# Antibody variants against a HigA antitoxin

An arginine on a short helix marked this site on the target, a HigA-family addiction module antidote protein from Gammaproteobacteria. With a lysine one turn further along, it presented a positively charged patch to the binder, an antibody Fv. All structures and binding changes described here came from computation, and none was checked by experiment.

Target sequence: MNRMHNPPHPGELIKETMETLNLSARALAKALDVAPSTVQRLISGKSDISPEMAIRLSIVIGSSEQVWMGMQDAYDLWQARQSIDVSKLRKLDFA

Starting design: VH: QITLKESGPTLVKPTQTLTLTCTFSGFSLDAFLTIVSWIRQPPGKALEWLALIPNTGKVENNPSLKSRLTVTKDTSKNQVVLTMTNMDPVDTATYYCARESPQGGLDYWGQGTLVTVSS VL: DIQMTQSPSSLSTSVGDRVTITCRASQGIDKYLAWYQQKPGKAPKLLIYEASKLQSGVASRFSGSGSGTDFTFTISSLQPEDVATYFCQQEVDDPLTFGQGTKLEIK

Folding the sequences together gives this model.
């Protein structure tokens, strides 16, 4: 499974969608049934897409909940790889 | 093309319930991202947002008034109805209904109706 | 609730003058601020949304700027028909909240 190099925060796709549809954060928040501040934190990259938000986004914007969660996972894995030291990790022998 | 108009009583006694109807044309409450809000303005004072009803029907009320407010819609009549219980003289104000623009701002307003609460 | 503090509370100036009104939010609201004009006995009219975007059909002498907490509304050359009260409004959190208004008069 290939890992993405420096993937953007998934909130950037949400922000692009808002720009394409000419929607304010408040309008999108009402469509998603969340507070406007929730949308603002998401599009600025200050919060993650939760499974609940992935469901809401898949219904309101489209794509699938798996795609939304996958984008969040790719972002999180890249961020974690920048901070973790794996040089001493070894695979367990199950044979 | 888009118009809104408030109707209802102009004089209400303390403790009575106020019912106001917003009748509109040029848009549908069932359309995607359609939101109608109720706002009031006491004489000489700032506007105060009361509530909204979106196309989904899930009403949101100003928390300071939420126990007193009910908002319903009748899409077939192009109407939104505000009910406010236990009226008090401090509730004397001009009451407006307005449409929220998906781009931002309240872009269409009714003319407003002055409601006076007194004995 | 997000408090909107508007200044000045009133302003008297001459036709052709540049008018500046300011609005401060009690916390960051990004660019989600609207400006309205209200004439006596009339409903507010939307002039500016998203801090700086001119509503369709609004004269180009009206403009807005700012982001975060500090916002400015400007009339580049005051006209007689601009006598009104002007309000700012945040569109970030419920309840929506408005400034107290600036009453603009000529002379």
């Amino acid at each position: 499974m290939n890992r993405m190099h420096n993937p953007p925060h998934p909130g950037e796709l949400i922000k692009e969608t808002m720009e394409t549809l000419n929607l304010s954060a408040r309008a999108l928040a009402k469509a998603l049934d969340v507070a406007p501040s929730t949308v603002q934190r998401l599009i600025s990259g200050k919060s993650d897409i939760s499974p609940e938000m992935a469901i809401r986004l898949s219904i309101v914007i489209g794509s699938s909940e798996q795609v939304w969660m996958g984008m969040q996972d790719a972002y999180d894995l890249w961020q974690a790889r920048q901070s973790i030291d794996v040089s001493k990790l070894r695979k367990l022998d199950f044979a | 093309q888009i118009t809104l108009k408030e109707s209802g009583p102009t004089l209400v006694k303390p403790t009575q319930t106020l019912t106001l109807t917003c009748t509109f044309s040029g848009f549908s409450l069932d359309a995607f991202l359609t939101i109608v809000s109720w706002i009031r303005q006491p004489p000489g004072k700032a506007l105060e947002w009361l509530a909204l009803i979106p196309n989904t029907g899930k009403v949101e009320n100003n928390p300071s008034l939420k126990s007193r407010l009910t908002v319903t819609k009748d899409t077939s009549k192009n109407q939104v109805v505000l009910t406010m219980t236990n009226m008090d003289p401090v509730d004397t104000a001009t009451y407006y209904c307005a449409r929220e623009s998906p781009q931002g701002g309240l872009d269409y307003w009714g003319q407003g109706t002055l409601v006076t609460v007194s004995s | 609730d997000i408090q909107m503090t508007q200044s000045p509370s009133s302003l008297s100036t001459s036709v052709g003058d540049r008018v500046t009104i300011t609005c401060r939010a009690s916390q960051g609201i990004d660019k989600y601020l609207a400006w309205y004009q209200q004439k006596p006995g009339k409903a507010p009219k939307l002039l500016i949304y998203e801090a700086s975007k001119l509503q369709s059909g609004v004269a180009s002498r009206f403009s807005g700027s700012g982001s975060g907490t500090d916002f400015t509304f400007t009339i580049s050359s005051l006209q007689p028909e601009d006598v009104a009260t002007y309000f700012c409004q945040q569109e970030v959190d419920d309840p929506l909240t408005f400034g107290q208004g600036t009453k603009l008069e000529i002379k």

Residues were numbered sequentially along each chain, without an antibody numbering scheme. At the start, the target's arginine, R26, formed salt bridges with heavy-chain E100 and light-chain D94, and its lysine, K30, with heavy-chain E60 and the same D94. Each design was made from, and compared with, the best one so far, called the template.

## Design 1: light-chain Y32E+V92Y

Light-chain Y32 in CDR-L1 lay against target A25 and Q40, and V92 in CDR-L3 also met Q40. Mutating them to glutamate and tyrosine was predicted to improve binding, and this design became the template. Both new side chains rested against Q40, and E32 added a hydrogen bond to it. A carboxylate plausibly suited the glutamine's amide, though neither mutation was tested alone.

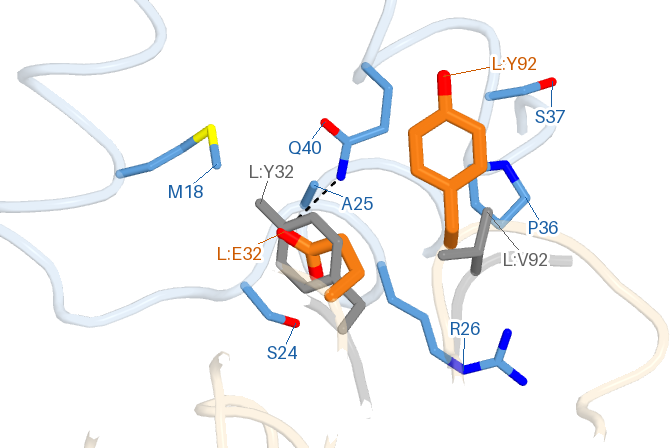
Light-chain Y32E+V92Y near target A25, P36 and Q40, with old side chains gray, new ones orange and target residues blue. These views use one predicted model apiece and draw its polar contacts as dashes; the description keeps to bonds found in a majority of the models.

## Design 2: light-chain Y92I+D93M

In CDR-L3, Y92 leaned on target Q40, while D93 only grazed target P36 and S37. The pair of mutations was predicted to impair binding and was dropped. I92 merely brushed P36, and M93 found no lasting partner. Losing the ring's contact with Q40, or an acidic group near a basic patch, may have been responsible.

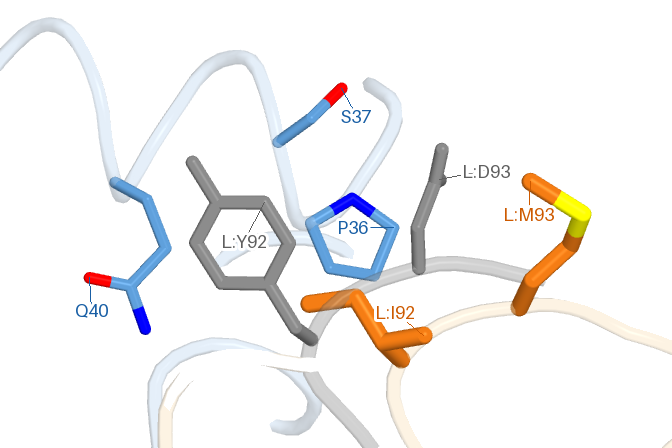
Light-chain Y92I+D93M beside target P36, S37 and Q40.

## Design 3: heavy-chain G104Y + light-chain E50Q

Heavy-chain G104 in CDR-H3 and light-chain E50 in CDR-L2 each made marginal contact with target S24. Replacing both was predicted to impair binding, so the template stood. Q50 still skimmed S24, Y104 made no stable contact, and heavy-chain P102 lost its backbone hydrogen bonds to S24. A bulky ring in place of glycine may have reshaped the loop, although E50Q could also have contributed.

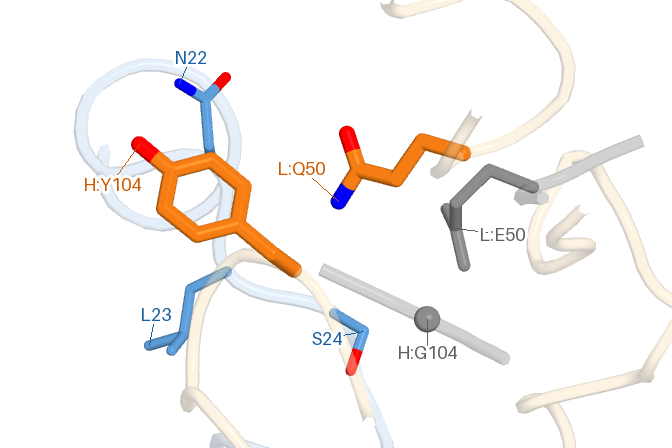
Heavy-chain G104Y and light-chain E50Q near target N22, L23 and S24.

## Design 4: light-chain D30E+E32G

In CDR-L1, D30 just reached target Q40, whereas E32 was hydrogen-bonded to it. These mutations were predicted to leave binding about the same and were not kept. G32 lost most of the Q40 contact, but the longer E30 settled against Q40 and formed a salt bridge with target K46. Light-chain Y92 and D93 also engaged target S37, so gains and losses may have cancelled.

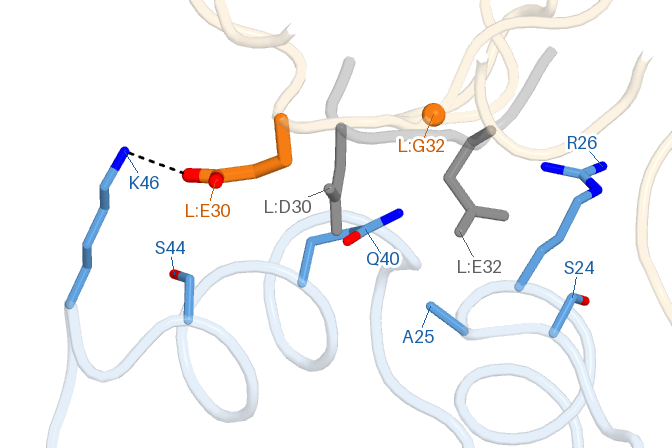
Light-chain D30E+E32G with target A25, Q40 and K46.

## Design 5: heavy-chain E100T

Heavy-chain E100 in CDR-H3 formed a salt bridge with target R26. Threonine here was predicted to impair binding severely, and the template kept its glutamate. The complex could not be modelled reliably, so no new contacts could be read. Short, neutral threonine probably left the arginine's charge poorly compensated.

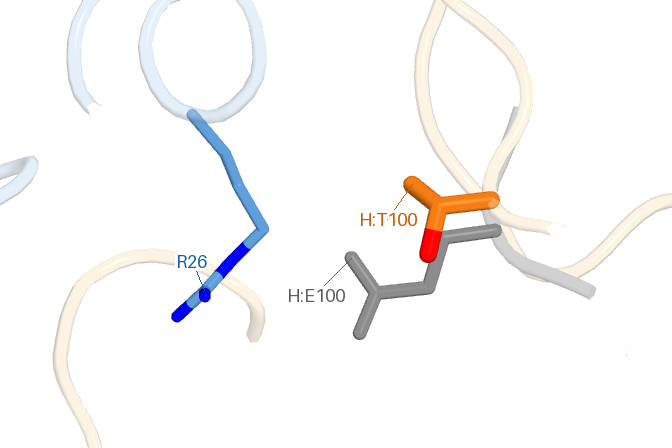
Heavy-chain E100T next to target R26.

## Design 6: heavy-chain N55W

Heavy-chain N55 in CDR-H2 had no consistent contact with the target. The mutation to tryptophan was predicted to improve binding and was carried forward. W55 lay across target K30 and A31, and heavy-chain Q103 gained a hydrogen bond to target N22. Meanwhile, heavy-chain L33 left A31 and light-chain E32 lost its hydrogen bond to target Q40. The broad indole likely helped by covering the lysine's hydrocarbon stem and the alanine's methyl group.

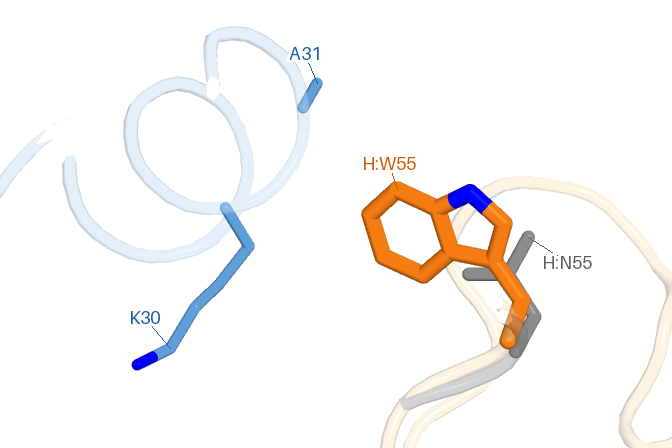
Heavy-chain N55W beside target K30 and A31.

## Design 7: heavy-chain E60Y + light-chain E32F

Heavy-chain E60 in CDR-H2 paired with the charge of target K30, while light-chain E32 now sat loosely by target S24, A25 and Q40. Making both aromatic was predicted to impair binding greatly, and the design was set aside. Y60 lay along K30 and hydrogen-bonded to target D33, while F32 met Q40. Nearby contacts shifted too, with heavy-chain L52 replacing I35 against K30 and heavy-chain Q103 losing its bond to target N22. The new packing probably could not repay the lost salt bridge, though the two mutations were not separated.

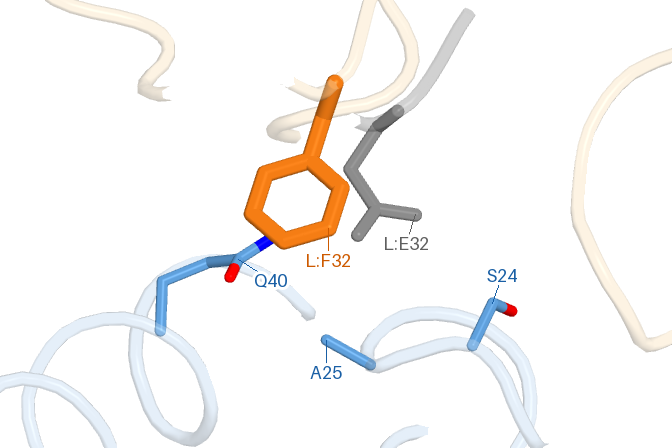
Light-chain E32F near target S24, A25 and Q40.

## Design 8: heavy-chain W55N + light-chain Y92V

Heavy-chain W55 covered target K30 and A31, and light-chain Y92 rested on target Q40. Returning both to their starting residues was predicted to impair binding, so both rings stayed. N55 had no steady partner and V92 only grazed target R26, P36 and Q40, although heavy-chain L33 regained A31. The smaller side chains presumably buried less surface.

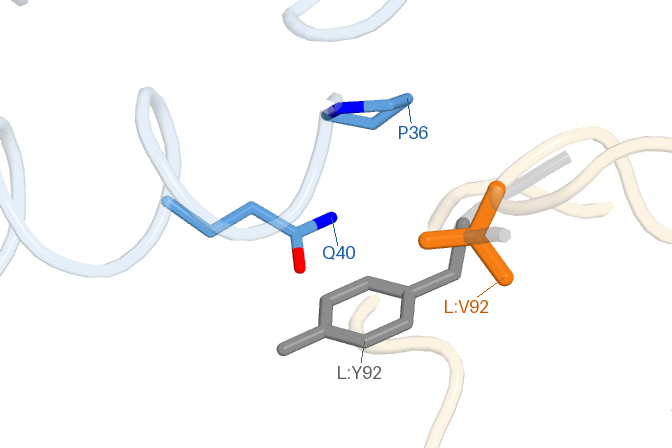
Light-chain Y92V with target P36 and Q40.

## Design 9: heavy-chain Q103R + light-chain Y92V

Heavy-chain Q103 in CDR-H3 lay against target N22 and hydrogen-bonded to it, while light-chain Y92 contacted target Q40. Little change in binding was predicted, and the template was retained. R103 stayed against N22 without the hydrogen bond, V92 only skimmed target R26 and P36, and light-chain E50 closed in on target S24. Either the lost contacts mattered little or other changes offset them.

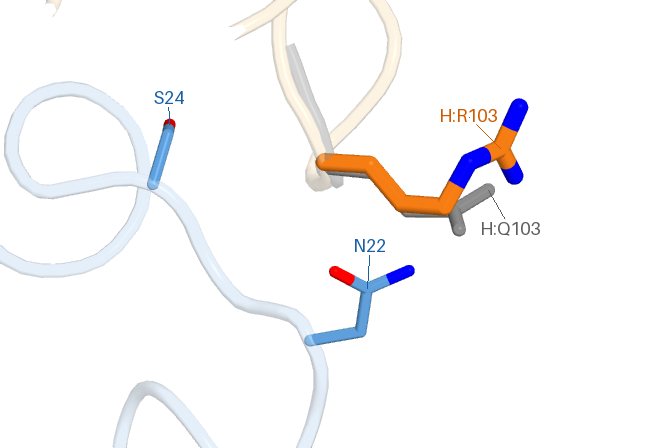
Heavy-chain Q103R beside target N22 and S24.

## Design 10: heavy-chain I35L

Heavy-chain I35 in CDR-H1 sat against target K30. Leucine was predicted to make no real difference to binding and was not adopted. L35 kept the contact, and heavy-chain L52 joined it. Either of these equally sized aliphatic side chains seemed able to support the lysine's stem.

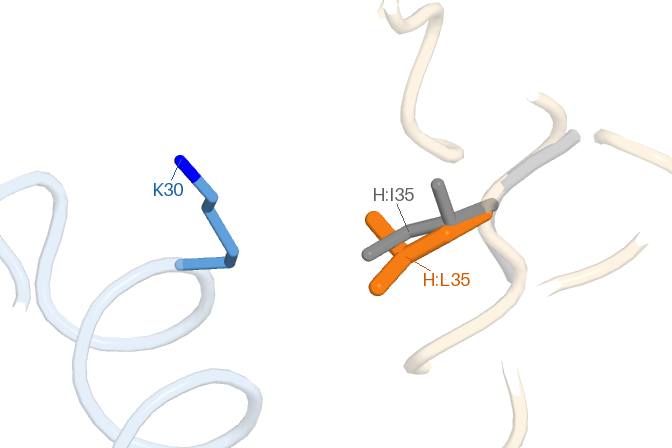
Heavy-chain I35L next to target K30.

## Design 11: heavy-chain W55Y

Heavy-chain W55 spanned target K30 and A31. Exchanging it for tyrosine was predicted to impair binding, and tryptophan remained. Y55 scarcely reached either residue, heavy-chain F32 came away from A31, and heavy-chain Q103 lost its hydrogen bond to target N22. An aromatic ring alone was apparently not enough, which pointed to the size and shape of the indole.

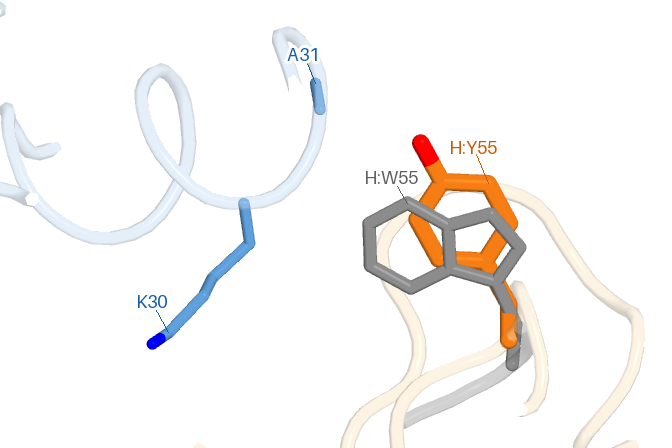
Heavy-chain W55Y near target K30 and A31.

## Design 12: heavy-chain P54L + light-chain D30S

Heavy-chain P54 in CDR-H2 made no sustained target contact, and light-chain D30 lightly touched target Q40. Together the mutations were predicted to improve binding, giving a new template. L54 reached target K30, S30 remained at the edge of Q40, and light-chain E32 recovered its hydrogen bond to Q40. The gain could have come from added packing, a backbone freed of proline, or less negative charge beside E32.

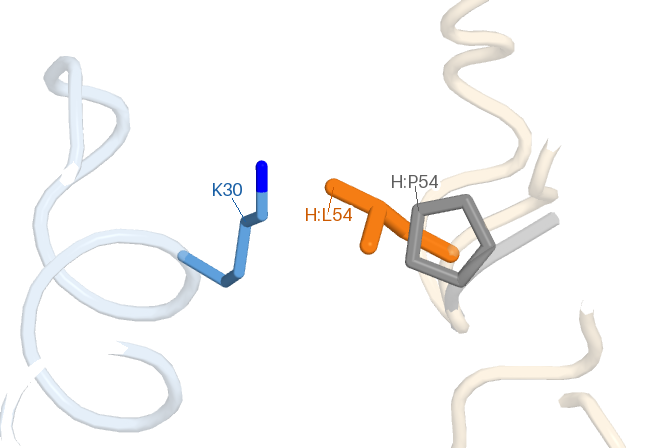
Heavy-chain P54L beside target K30.

## Design 13: heavy-chain E60D

Heavy-chain E60 held target K30 in a salt bridge. Shortening it to aspartate was predicted to leave binding essentially unchanged, and the template kept E60. D60 made the same bridge, suggesting that charge mattered more than length here.

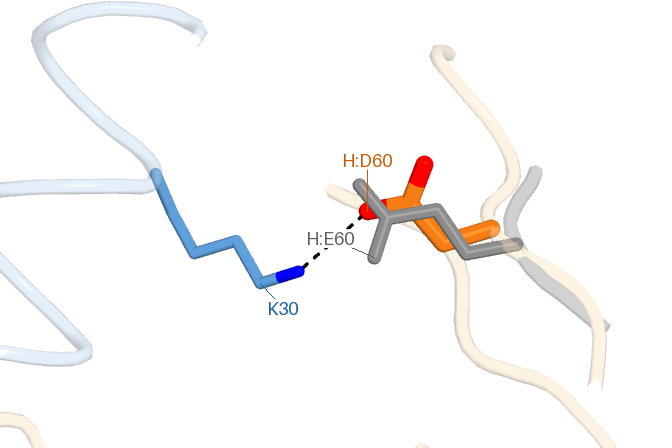
Heavy-chain E60D with target K30.

## Design 14: heavy-chain F32I + light-chain D94Y

Heavy-chain F32 in CDR-H1 brushed target A31, while light-chain D94 in CDR-L3 formed salt bridges with target R26 and K30. This combination was predicted to impair binding sharply and was discarded. No dependable model of the complex emerged. Removing an acid shared by both basic residues was the likelier cause, but a role for F32I could not be excluded.

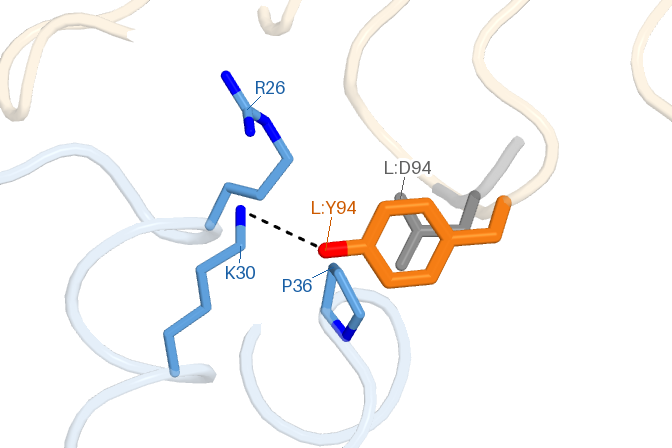
Light-chain D94Y near target R26, K30 and P36.

## Design 15: heavy-chain L54N

Heavy-chain L54 rested against target K30. With asparagine there, binding was predicted to stay much the same, and leucine was retained. N54 made no steady contact, so the leucine's packing appeared dispensable. The gain in design 12 may therefore have owed more to removing proline or to light-chain D30S.

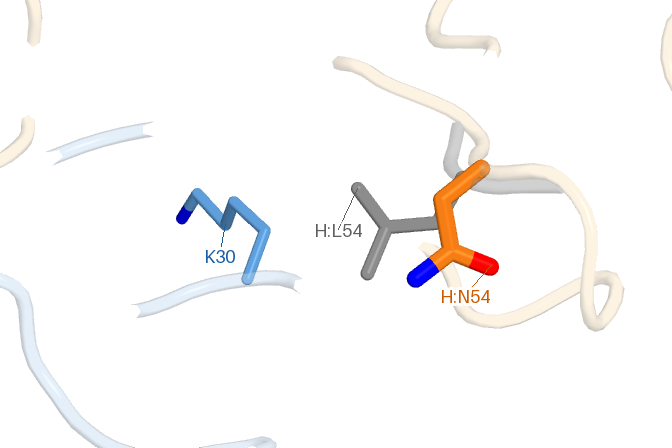
Heavy-chain L54N next to target K30.

## Heavy-chain P54L+N55W with light-chain D30S+Y32E+V92Y

Design 12, which carried these mutations, was the best overall. It was predicted to improve binding greatly over the start, and its interface was modelled with confidence.

Final design: VH: QITLKESGPTLVKPTQTLTLTCTFSGFSLDAFLTIVSWIRQPPGKALEWLALILWTGKVENNPSLKSRLTVTKDTSKNQVVLTMTNMDPVDTATYYCARESPQGGLDYWGQGTLVTVSS VL: DIQMTQSPSSLSTSVGDRVTITCRASQGISKELAWYQQKPGKAPKLLIYEASKLQSGVASRFSGSGSGTDFTFTISSLQPEDVATYFCQQEYDDPLTFGQGTKLEIK

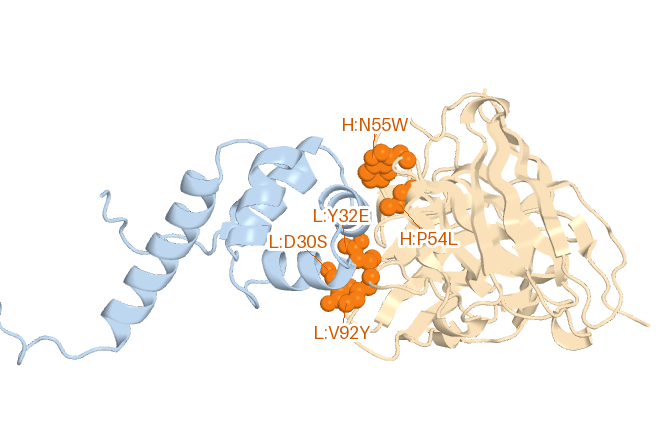
The whole final complex, with the target pale blue, the binder pale orange and side chains that differ from the start as orange spheres.

## What the predictions favored

Above all, the predictions favored acidic side chains around target R26 and K30, at heavy-chain 100 and 60 and light-chain 94. Only at position 100 was the acid removed on its own, and at position 60 either acid served. They also favored nonpolar cover for target K30 and A31, with tryptophan rather than tyrosine or asparagine at heavy-chain 55, and isoleucine or leucine at heavy-chain 35. Heavy-chain 54 accepted leucine or asparagine.

Near target Q40, light-chain E32 and Y92 were favored as a pair, although each could be replaced without clear cost alongside another mutation. The changes to avoid were those that neutralized the central acids, shrank heavy-chain W55, or disturbed the backbone hydrogen bonds between heavy-chain P102 and target S24.